Substitutions in an antibody against a heavy-metal-associated domain

The target is a heavy-metal-associated domain-containing protein from Bacillales, possibly just one domain of the full protein. The site lies mostly on two helices and the loop following the first. The binder is an antibody Fv of 231 residues.

Target sequence: MHTERISVTGMKDENDAKKVSKTLHNVWGIQQAEVSLQKGEALVSYDEKAASLVDFQQAIRDLGYEVAFAHDPFHADMK

Starting design: VH: QVQLQQPGAELVKPGASVKLSCKASGYTFTDYDINWVKQRPGQGLEWIGNIYTSLGNTNYNERFKSKATLTVDTSSSTAYMQLSSLTSDDSAVYYCARENYFRPIIDYWGQGTLVTVSA VL: EIVMTQAAPSVPVTPGESVSISCRSSKSHTSPYMINNLYWFLQRPGQSPQLLIYRVSIRDSGVPDRFSGSGSGTAFTLRISRVEAEDVGVYYCLQDFGEPMTFGAGTKLELK

Numbering runs sequentially along each chain, without an antibody numbering scheme. On the target, the first helix presents Glu14, Asn15, Lys18, Lys19, Lys22, His25 and Asn26, the loop carries Val27 and Trp28, and the second helix presents Asp55, Gln58, Asp62 and Leu63.

All structures and outcomes here are computed predictions, untested by experiment. Each mutant is made from, and compared with, the best design so far, called the working design. The starting design cannot be placed on the target with confidence.

Mutant 1. The predicted effect of heavy-chain Tyr101Ser+Phe102Trp with light-chain Ile35Leu is stronger binding. A credible complex now emerges. In CDR-H3, Trp102 lies against the target's Glu14, Ala17, Lys18 and Ser21 and hydrogen-bonds to Ser21 through its backbone, while Ser101 touches the target's Lys18. In CDR-L1, Leu35 meets the target's Asn26. A broad indole ring plausibly suits this helix surface, although the substitutions cannot be credited separately. All are carried forward.

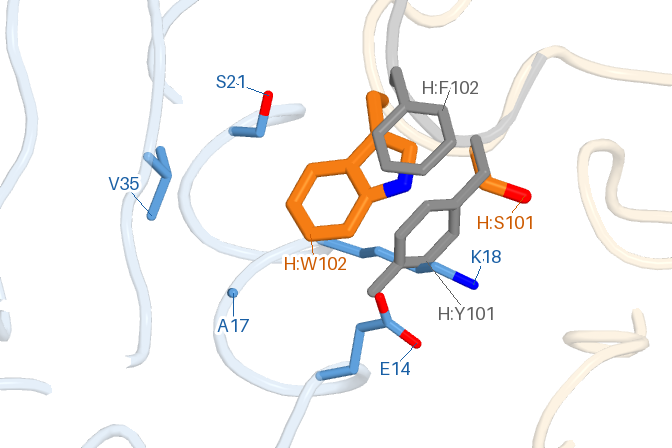
Heavy-chain Phe102Trp+Tyr101Ser near target Glu14, Ala17, Lys18 and Ser21, with the old binder overlaid on the new pose, old side chains gray, new ones orange and target residues blue. Throughout, dashed lines are the polar contacts of just the one model drawn; some don't hold up in repeat predictions, and the text doesn't count them.

Mutant 2. With heavy-chain Glu99Asp, predicted binding improves over the working design. Shortening this CDR-H3 acid removes its salt bridge to the target's Lys22, and light-chain Arg55 leaves the target's His25. Heavy-chain Arg103, however, now rests on that histidine and hydrogen-bonds to the backbone of the target's Gln31. The benefit may therefore come indirectly, from how the loop settles. Asp99 is kept.

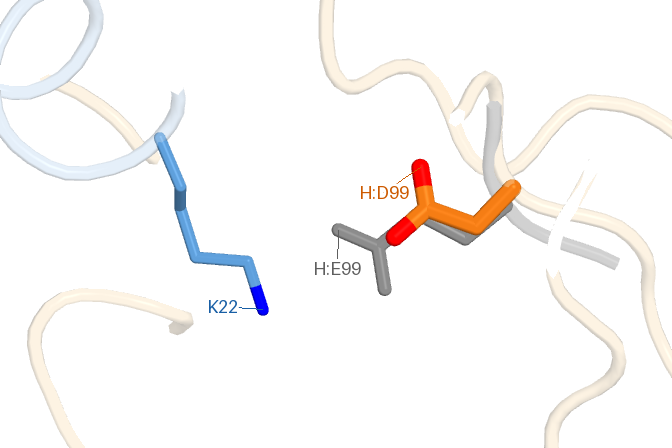
Heavy-chain Glu99Asp beside target Lys22.

Mutant 3. The heavy-chain Asn57Thr variant, modelled with the target, seems a weaker binder. Both asparagine and threonine only graze the target's Asn15 from this CDR-H2 position, so the contacts do not explain the decline. Asn57 stays.

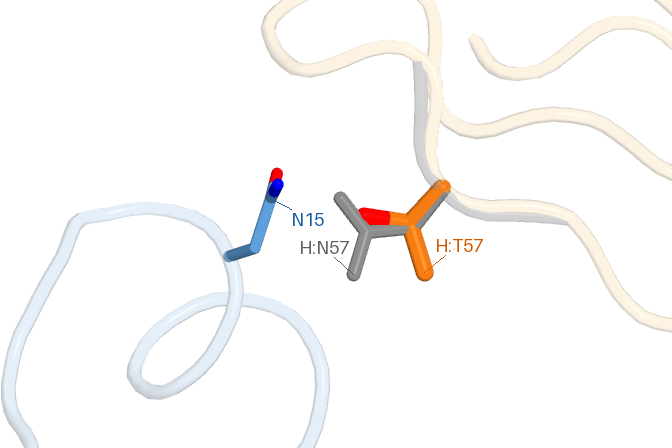
Heavy-chain Asn57Thr near target Asn15, with the old binder overlaid on the new pose.

Mutant 4. Heavy-chain Asn100Asp+Pro104Gly is expected to bind more tightly than the working design. Neither residue at position 100 engages the target consistently. Pro104 sat against the target's Lys22 and His25, whereas glycine just brushes Lys22. Light-chain Arg55 returns to the target's His25, and heavy-chain Arg103 loses its hydrogen bond to the target's Gln31. Glycine may give CDR-H3 room or flexibility, and the added acid may suit the lysine-rich helix. Both are adopted.

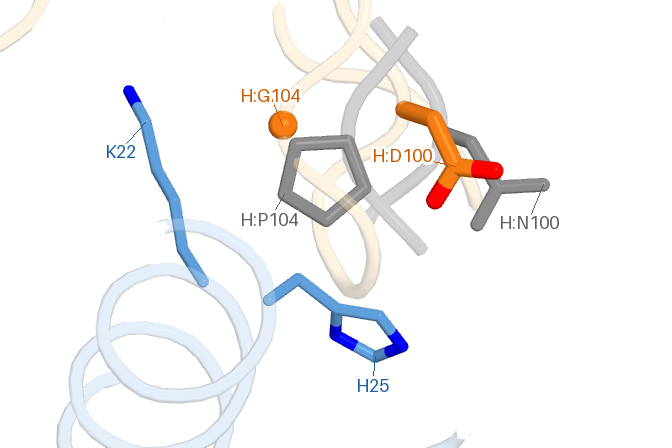
Heavy-chain Pro104Gly+Asn100Asp with target Lys22 and His25.

Mutant 5. The computed effect of heavy-chain Trp102Ser is much weaker binding. Serine preserves the backbone hydrogen bonds to the target's Ser21, Lys22 and His25, but the ring's packing across Glu14, Ala17, Lys18 and Ser21 disappears. A new salt bridge from heavy-chain Asp33 to the target's Lys18 does not compensate. This lone substitution suggests that the surface buried by the indole is central to the interface. Trp102 remains.

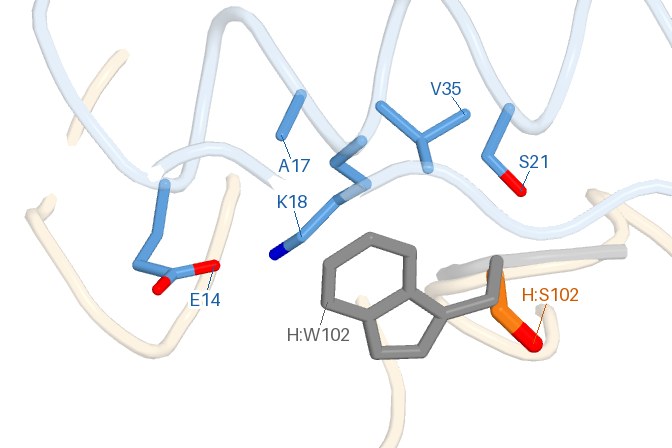
Heavy-chain Trp102Ser against target Glu14, Ala17, Lys18 and Ser21.

Mutant 6. With heavy-chain Ser101Asp+Trp102Asp and light-chain Tyr33Arg+Met34His, predicted binding deteriorates sharply. No reliable complex is modelled. Previously, the heavy-chain pair covered the first helix, Met34 held the target's Trp28, and Tyr33 spanned the target's Val27 and second helix, hydrogen-bonding to Asp62. Losing the tryptophan could account for much of the damage, given mutant 5, but the other substitutions may contribute. None is kept.

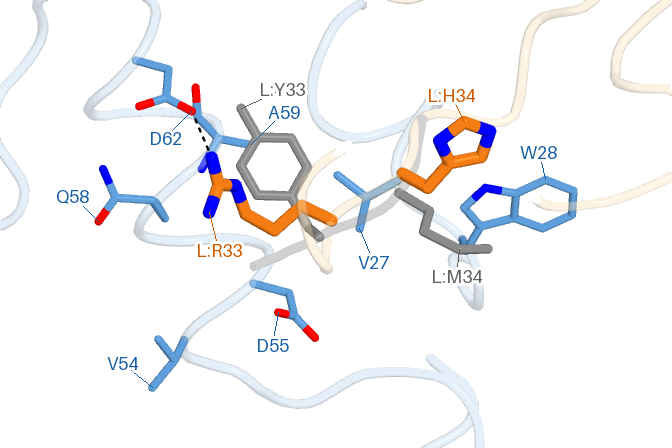
Light-chain Tyr33Arg+Met34His with target Val27, Trp28, Asp55, Gln58, Ala59 and Asp62.

Mutant 7. The light-chain Asn36Arg variant appears to be a stronger binder in the model. This CDR-L1 position already touched the target's Asn26 and Trp28, with a main-chain hydrogen bond to Asn26. Arginine retains these, extends the packing to Val27 and hydrogen-bonds to the backbone of His25. Its length and charge may suit the end of a helix, where carbonyl oxygens lie exposed. That seemingly outweighs the loss of hydrogen bonds from light-chain Asn37 and Arg55, and of a salt bridge that heavy-chain Asp99 had meanwhile formed with the target's Lys22. Arg36 is carried forward.

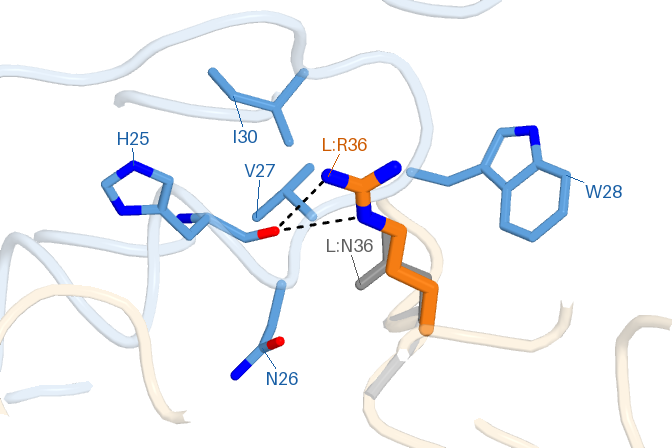
Light-chain Asn36Arg beside target His25, Asn26, Val27 and Trp28.

Mutant 8. Heavy-chain Asp99Asn+Gly104Tyr is expected to bind far more loosely than the working design. Asn99 loses the aspartate's faint contact with the target's Lys22. Tyr104 presses on that lysine, and heavy-chain Trp102 loses its main-chain hydrogen bond to it. Removing a negative charge and adding bulk beside Lys22 could each be costly. Both are discarded.

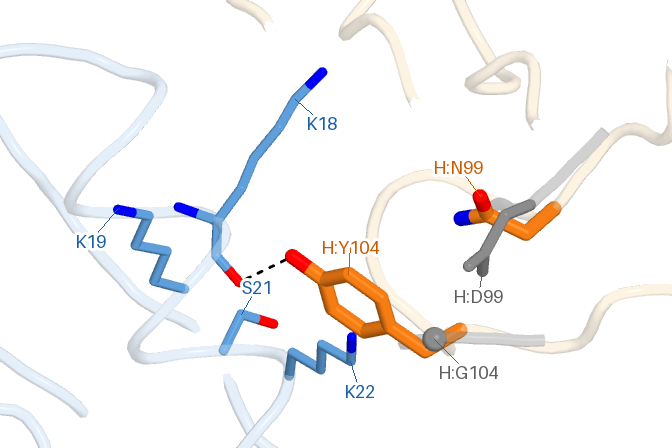
Heavy-chain Gly104Tyr+Asp99Asn near target Lys18, Lys19, Ser21 and Lys22.

Mutant 9. Heavy-chain Leu55Asp+Arg103Ser with light-chain Gly98Val+Pro100Val leads to a prediction of stronger binding. In CDR-L3, Val98 fits against the target's Lys19, Lys22 and Thr23, where glycine made no lasting contact, while position 100 stays uninvolved. Ser103 only skims the target's Lys22 and His25, giving up arginine's packing on the histidine. The target's Lys22 exchanges a salt bridge with light-chain Asp96 for bridges with heavy-chain Asp33 and Asp99. Not everything looks favorable: in CDR-H2, Asp55 trades leucine's packing on the target's Asp13 and Asn15 for a like-charge encounter with Asp13. The substitutions are adopted together, their individual shares unknown.

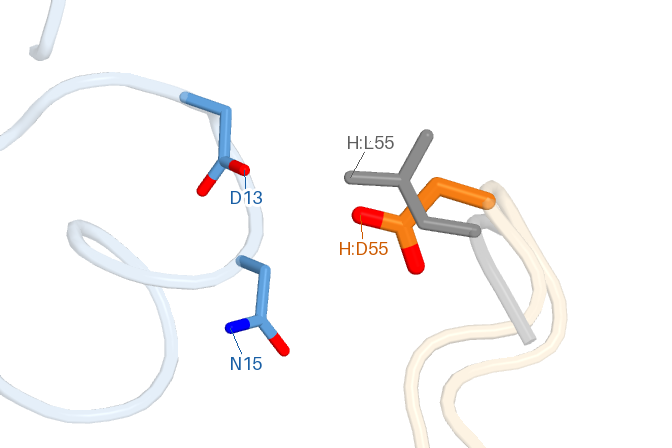
Heavy-chain Leu55Asp near target Asp13 and Asn15.

Mutant 10. With light-chain Asn37Ile+Val98Thr, computed binding falls steeply. Ile37 still touches the target's Asn26, as asparagine did. Thr98, however, leaves the target's Lys19, Lys22 and Thr23 and merely grazes Leu63. Heavy-chain Asp33 loses its bridge to the target's Lys22, and CDR-H2 loses some packing. Threonine resembles valine in shape, but its hydroxyl may be ill-suited to the hydrocarbon stems of lysines. Ile37 could share the blame, and neither is kept.

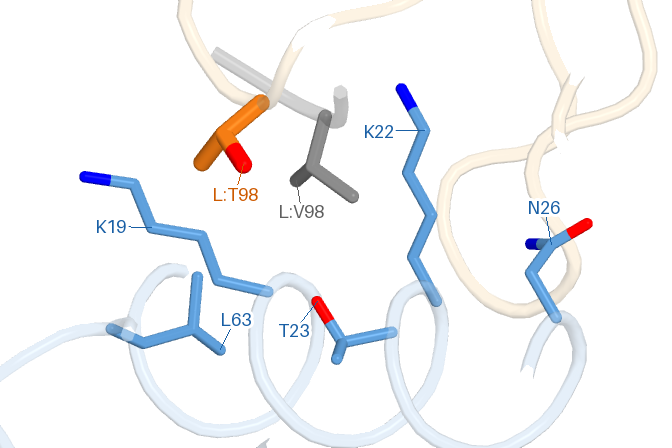
Light-chain Val98Thr with target Lys19, Lys22, Thr23 and Leu63.

Mutant 11. The light-chain Arg36Lys variant seems no different as a binder in the model. Lysine keeps the packing on the target's Asn26, Val27 and Trp28 and the main-chain bond to Asn26. The hydrogen bond to the target's His25 goes, as does light-chain Val56's contact with the target's Trp28. A long, positive side chain thus appears to matter more than that particular hydrogen bond. Arg36 stays.

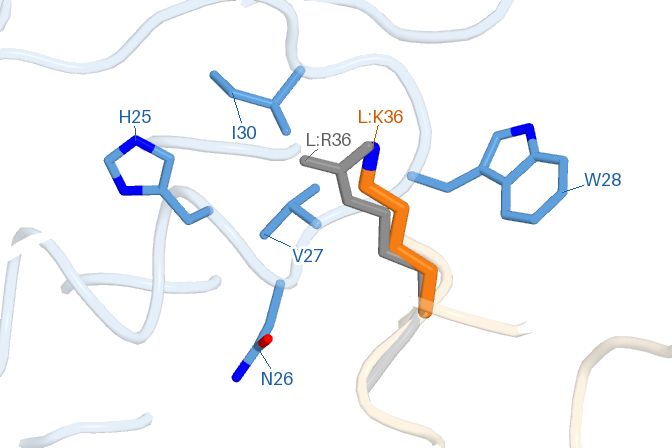
Light-chain Arg36Lys beside target His25, Asn26, Val27 and Trp28.

Mutant 12. Light-chain Asn37Ser is expected to bind more loosely than the working design. Serine still meets the target's Asn26, but neighboring Arg36 slips off the target's Val27. Heavy-chain Tyr52 leaves the target's Lys18, and the target's Lys22 switches from heavy-chain Asp33 to light-chain Asp96. Asparagine may help seat CDR-L1, and with it the wider interface. It is retained.

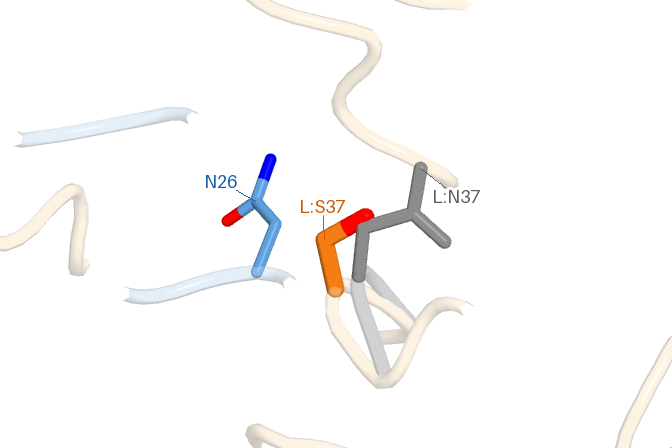
Light-chain Asn37Ser next to target Asn26.

Mutant 13. For heavy-chain Gly104Tyr, now on its own, the predicted effect is weaker binding. Where glycine had almost no contact, tyrosine lies against the target's Ser21, Lys22 and His25 and hydrogen-bonds to Ser21. Yet heavy-chain Asp33 shifts from the target's Lys22 to Lys18, and heavy-chain Ser54 loses its hydrogen bond to that lysine. The ring probably gains its contacts by disturbing a better arrangement. Gly104 remains.

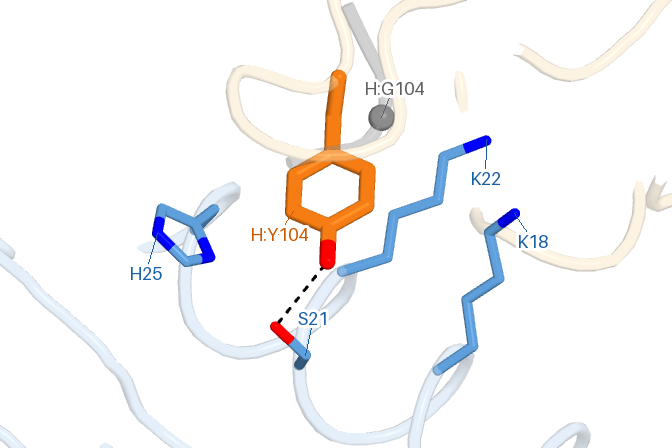
Heavy-chain Gly104Tyr among target Lys18, Ser21, Lys22 and His25.

Mutant 14. With heavy-chain Asp31Ser+Trp102Phe+Gly104Pro and light-chain Arg36Asn, predicted binding declines. Position 31 makes no lasting contact either way. Phe102 keeps a backbone hydrogen bond to the target's Ser21 but lacks the indole's packing. Pro104 regains the target's Lys22 and His25, while Asn36 bonds to His25 but misses Val27. Heavy-chain Asp33 again loses the target's Lys22. The result fits the earlier preferences at positions 102, 104 and 36 without isolating any, and the working design stands.

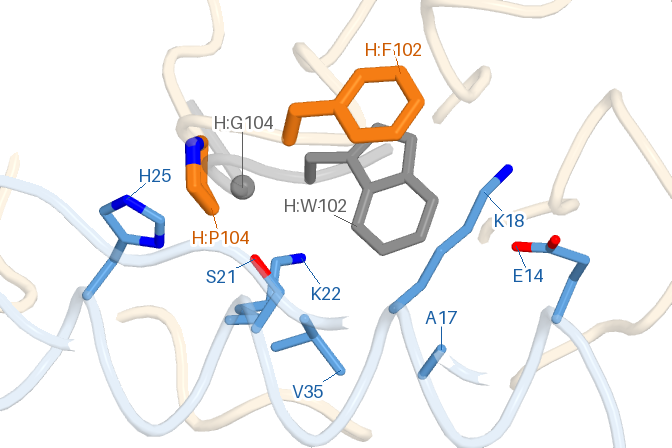
Heavy-chain Trp102Phe+Gly104Pro with target Glu14, Ala17, Lys18, Ser21, Lys22 and His25.

Mutant 15. The variant combining heavy-chain Ser101Trp with light-chain Ser31Tyr+Met34Arg looks a weaker binder when modelled. Trp101 adds the target's Glu14 to serine's contact with Lys18, and Arg34 holds the target's Trp28 much as methionine did. Tyr31 forfeits serine's hydrogen bond to the target's Asp62 and only skims Gln58. The bridge from heavy-chain Asp33 to the target's Lys22 also breaks. Added bulk may shift the fit, though no single cause is clear. None is adopted.

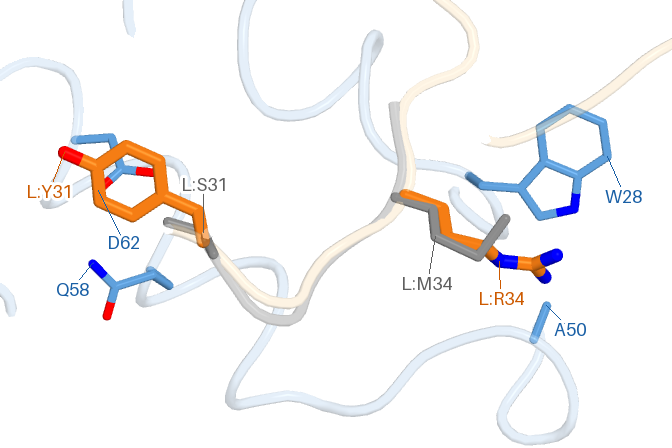
Light-chain Met34Arg+Ser31Tyr near target Trp28, Gln58 and Asp62.

Mutant 16. Light-chain Tyr33Arg is expected to bind about as tightly as the working design. Tyrosine lay across the target's Val27, Asp55, Gln58, Ala59 and Asp62 and hydrogen-bonded to Asp62, whereas arginine just brushes Trp28. CDR-L1 may compensate by rearranging: Met34 moves from the target's Trp28 to its Asp55, and Leu35 gains a backbone hydrogen bond to Trp28. Many contacts do not necessarily make a residue indispensable. With no gain, Tyr33 stays.

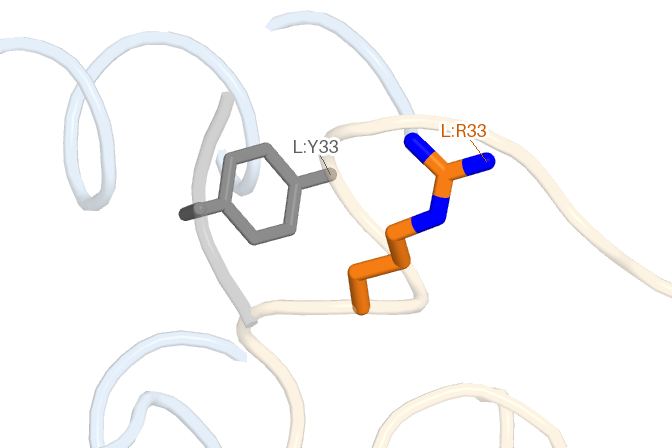
Light-chain Tyr33Arg, with the old binder overlaid on the new pose and no target residue near enough to draw.

Mutant 17. The predicted effect of light-chain Ser31Gly+Val98Ile is that binding gets neither stronger nor weaker. Gly31 drops the hydrogen bond to the target's Asp62, while Ile98 covers the target's Lys19, Lys22 and Thr23 as valine did. Unless the effects cancel, that bond is dispensable and either branched nonpolar residue serves at position 98. The working design is unchanged.

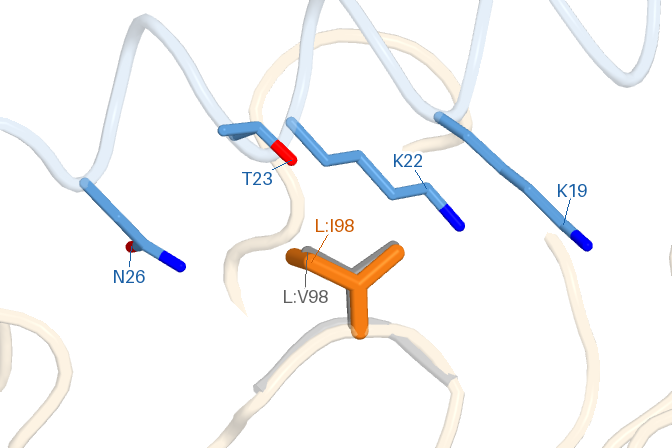
Light-chain Val98Ile against target Lys19, Lys22 and Thr23.

The best design overall is mutant 9, with a confidently modelled interface and far better predicted binding than the start. It carries heavy-chain Leu55Asp+Glu99Asp+Asn100Asp+Tyr101Ser+Phe102Trp+Arg103Ser+Pro104Gly and light-chain Ile35Leu+Asn36Arg+Gly98Val+Pro100Val.

Final design: VH: QVQLQQPGAELVKPGASVKLSCKASGYTFTDYDINWVKQRPGQGLEWIGNIYTSDGNTNYNERFKSKATLTVDTSSSTAYMQLSSLTSDDSAVYYCARDDSWSGIIDYWGQGTLVTVSA VL: EIVMTQAAPSVPVTPGESVSISCRSSKSHTSPYMLRNLYWFLQRPGQSPQLLIYRVSIRDSGVPDRFSGSGSGTAFTLRISRVEAEDVGVYYCLQDFVEVMTFGAGTKLELK

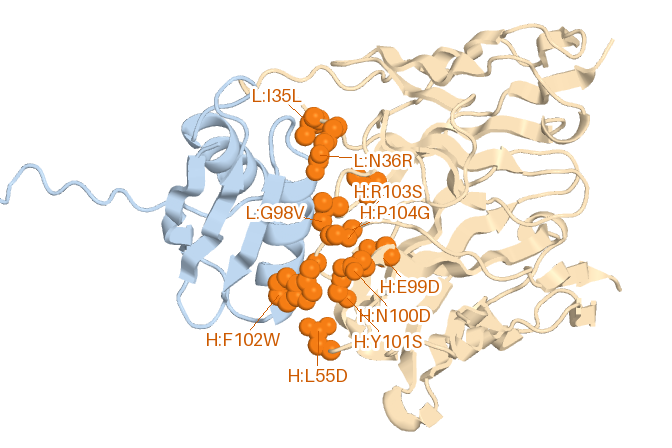
The whole final complex, with the target pale blue, the binder pale orange and side chains that differ from the start as orange spheres.

The predictions favor a binder that covers the target's first helix and the loop after it. The clearest preference is tryptophan at heavy-chain 102, lying over the target's Glu14, Ala17, Lys18 and Ser21. They also favor aspartates at heavy-chain 33 and 99 facing the target's Lys22; every mutant that loses the bridge from Asp33 fares worse, although that is only a correlation. Light-chain 98 appears to want valine or isoleucine against the target's Lys19, Lys22 and Thr23. Around the target's Asn26, Val27 and Trp28, the preference is for arginine or lysine at light-chain 36 and asparagine at 37.

Contacts from light-chain 31 and 33 to the second helix look more negotiable. The changes the predictions advise against are shrinking heavy-chain Trp102, filling the space at heavy-chain Gly104, replacing heavy-chain Asn57 with threonine or light-chain Asn37 with serine and, less certainly, making light-chain 98 polar.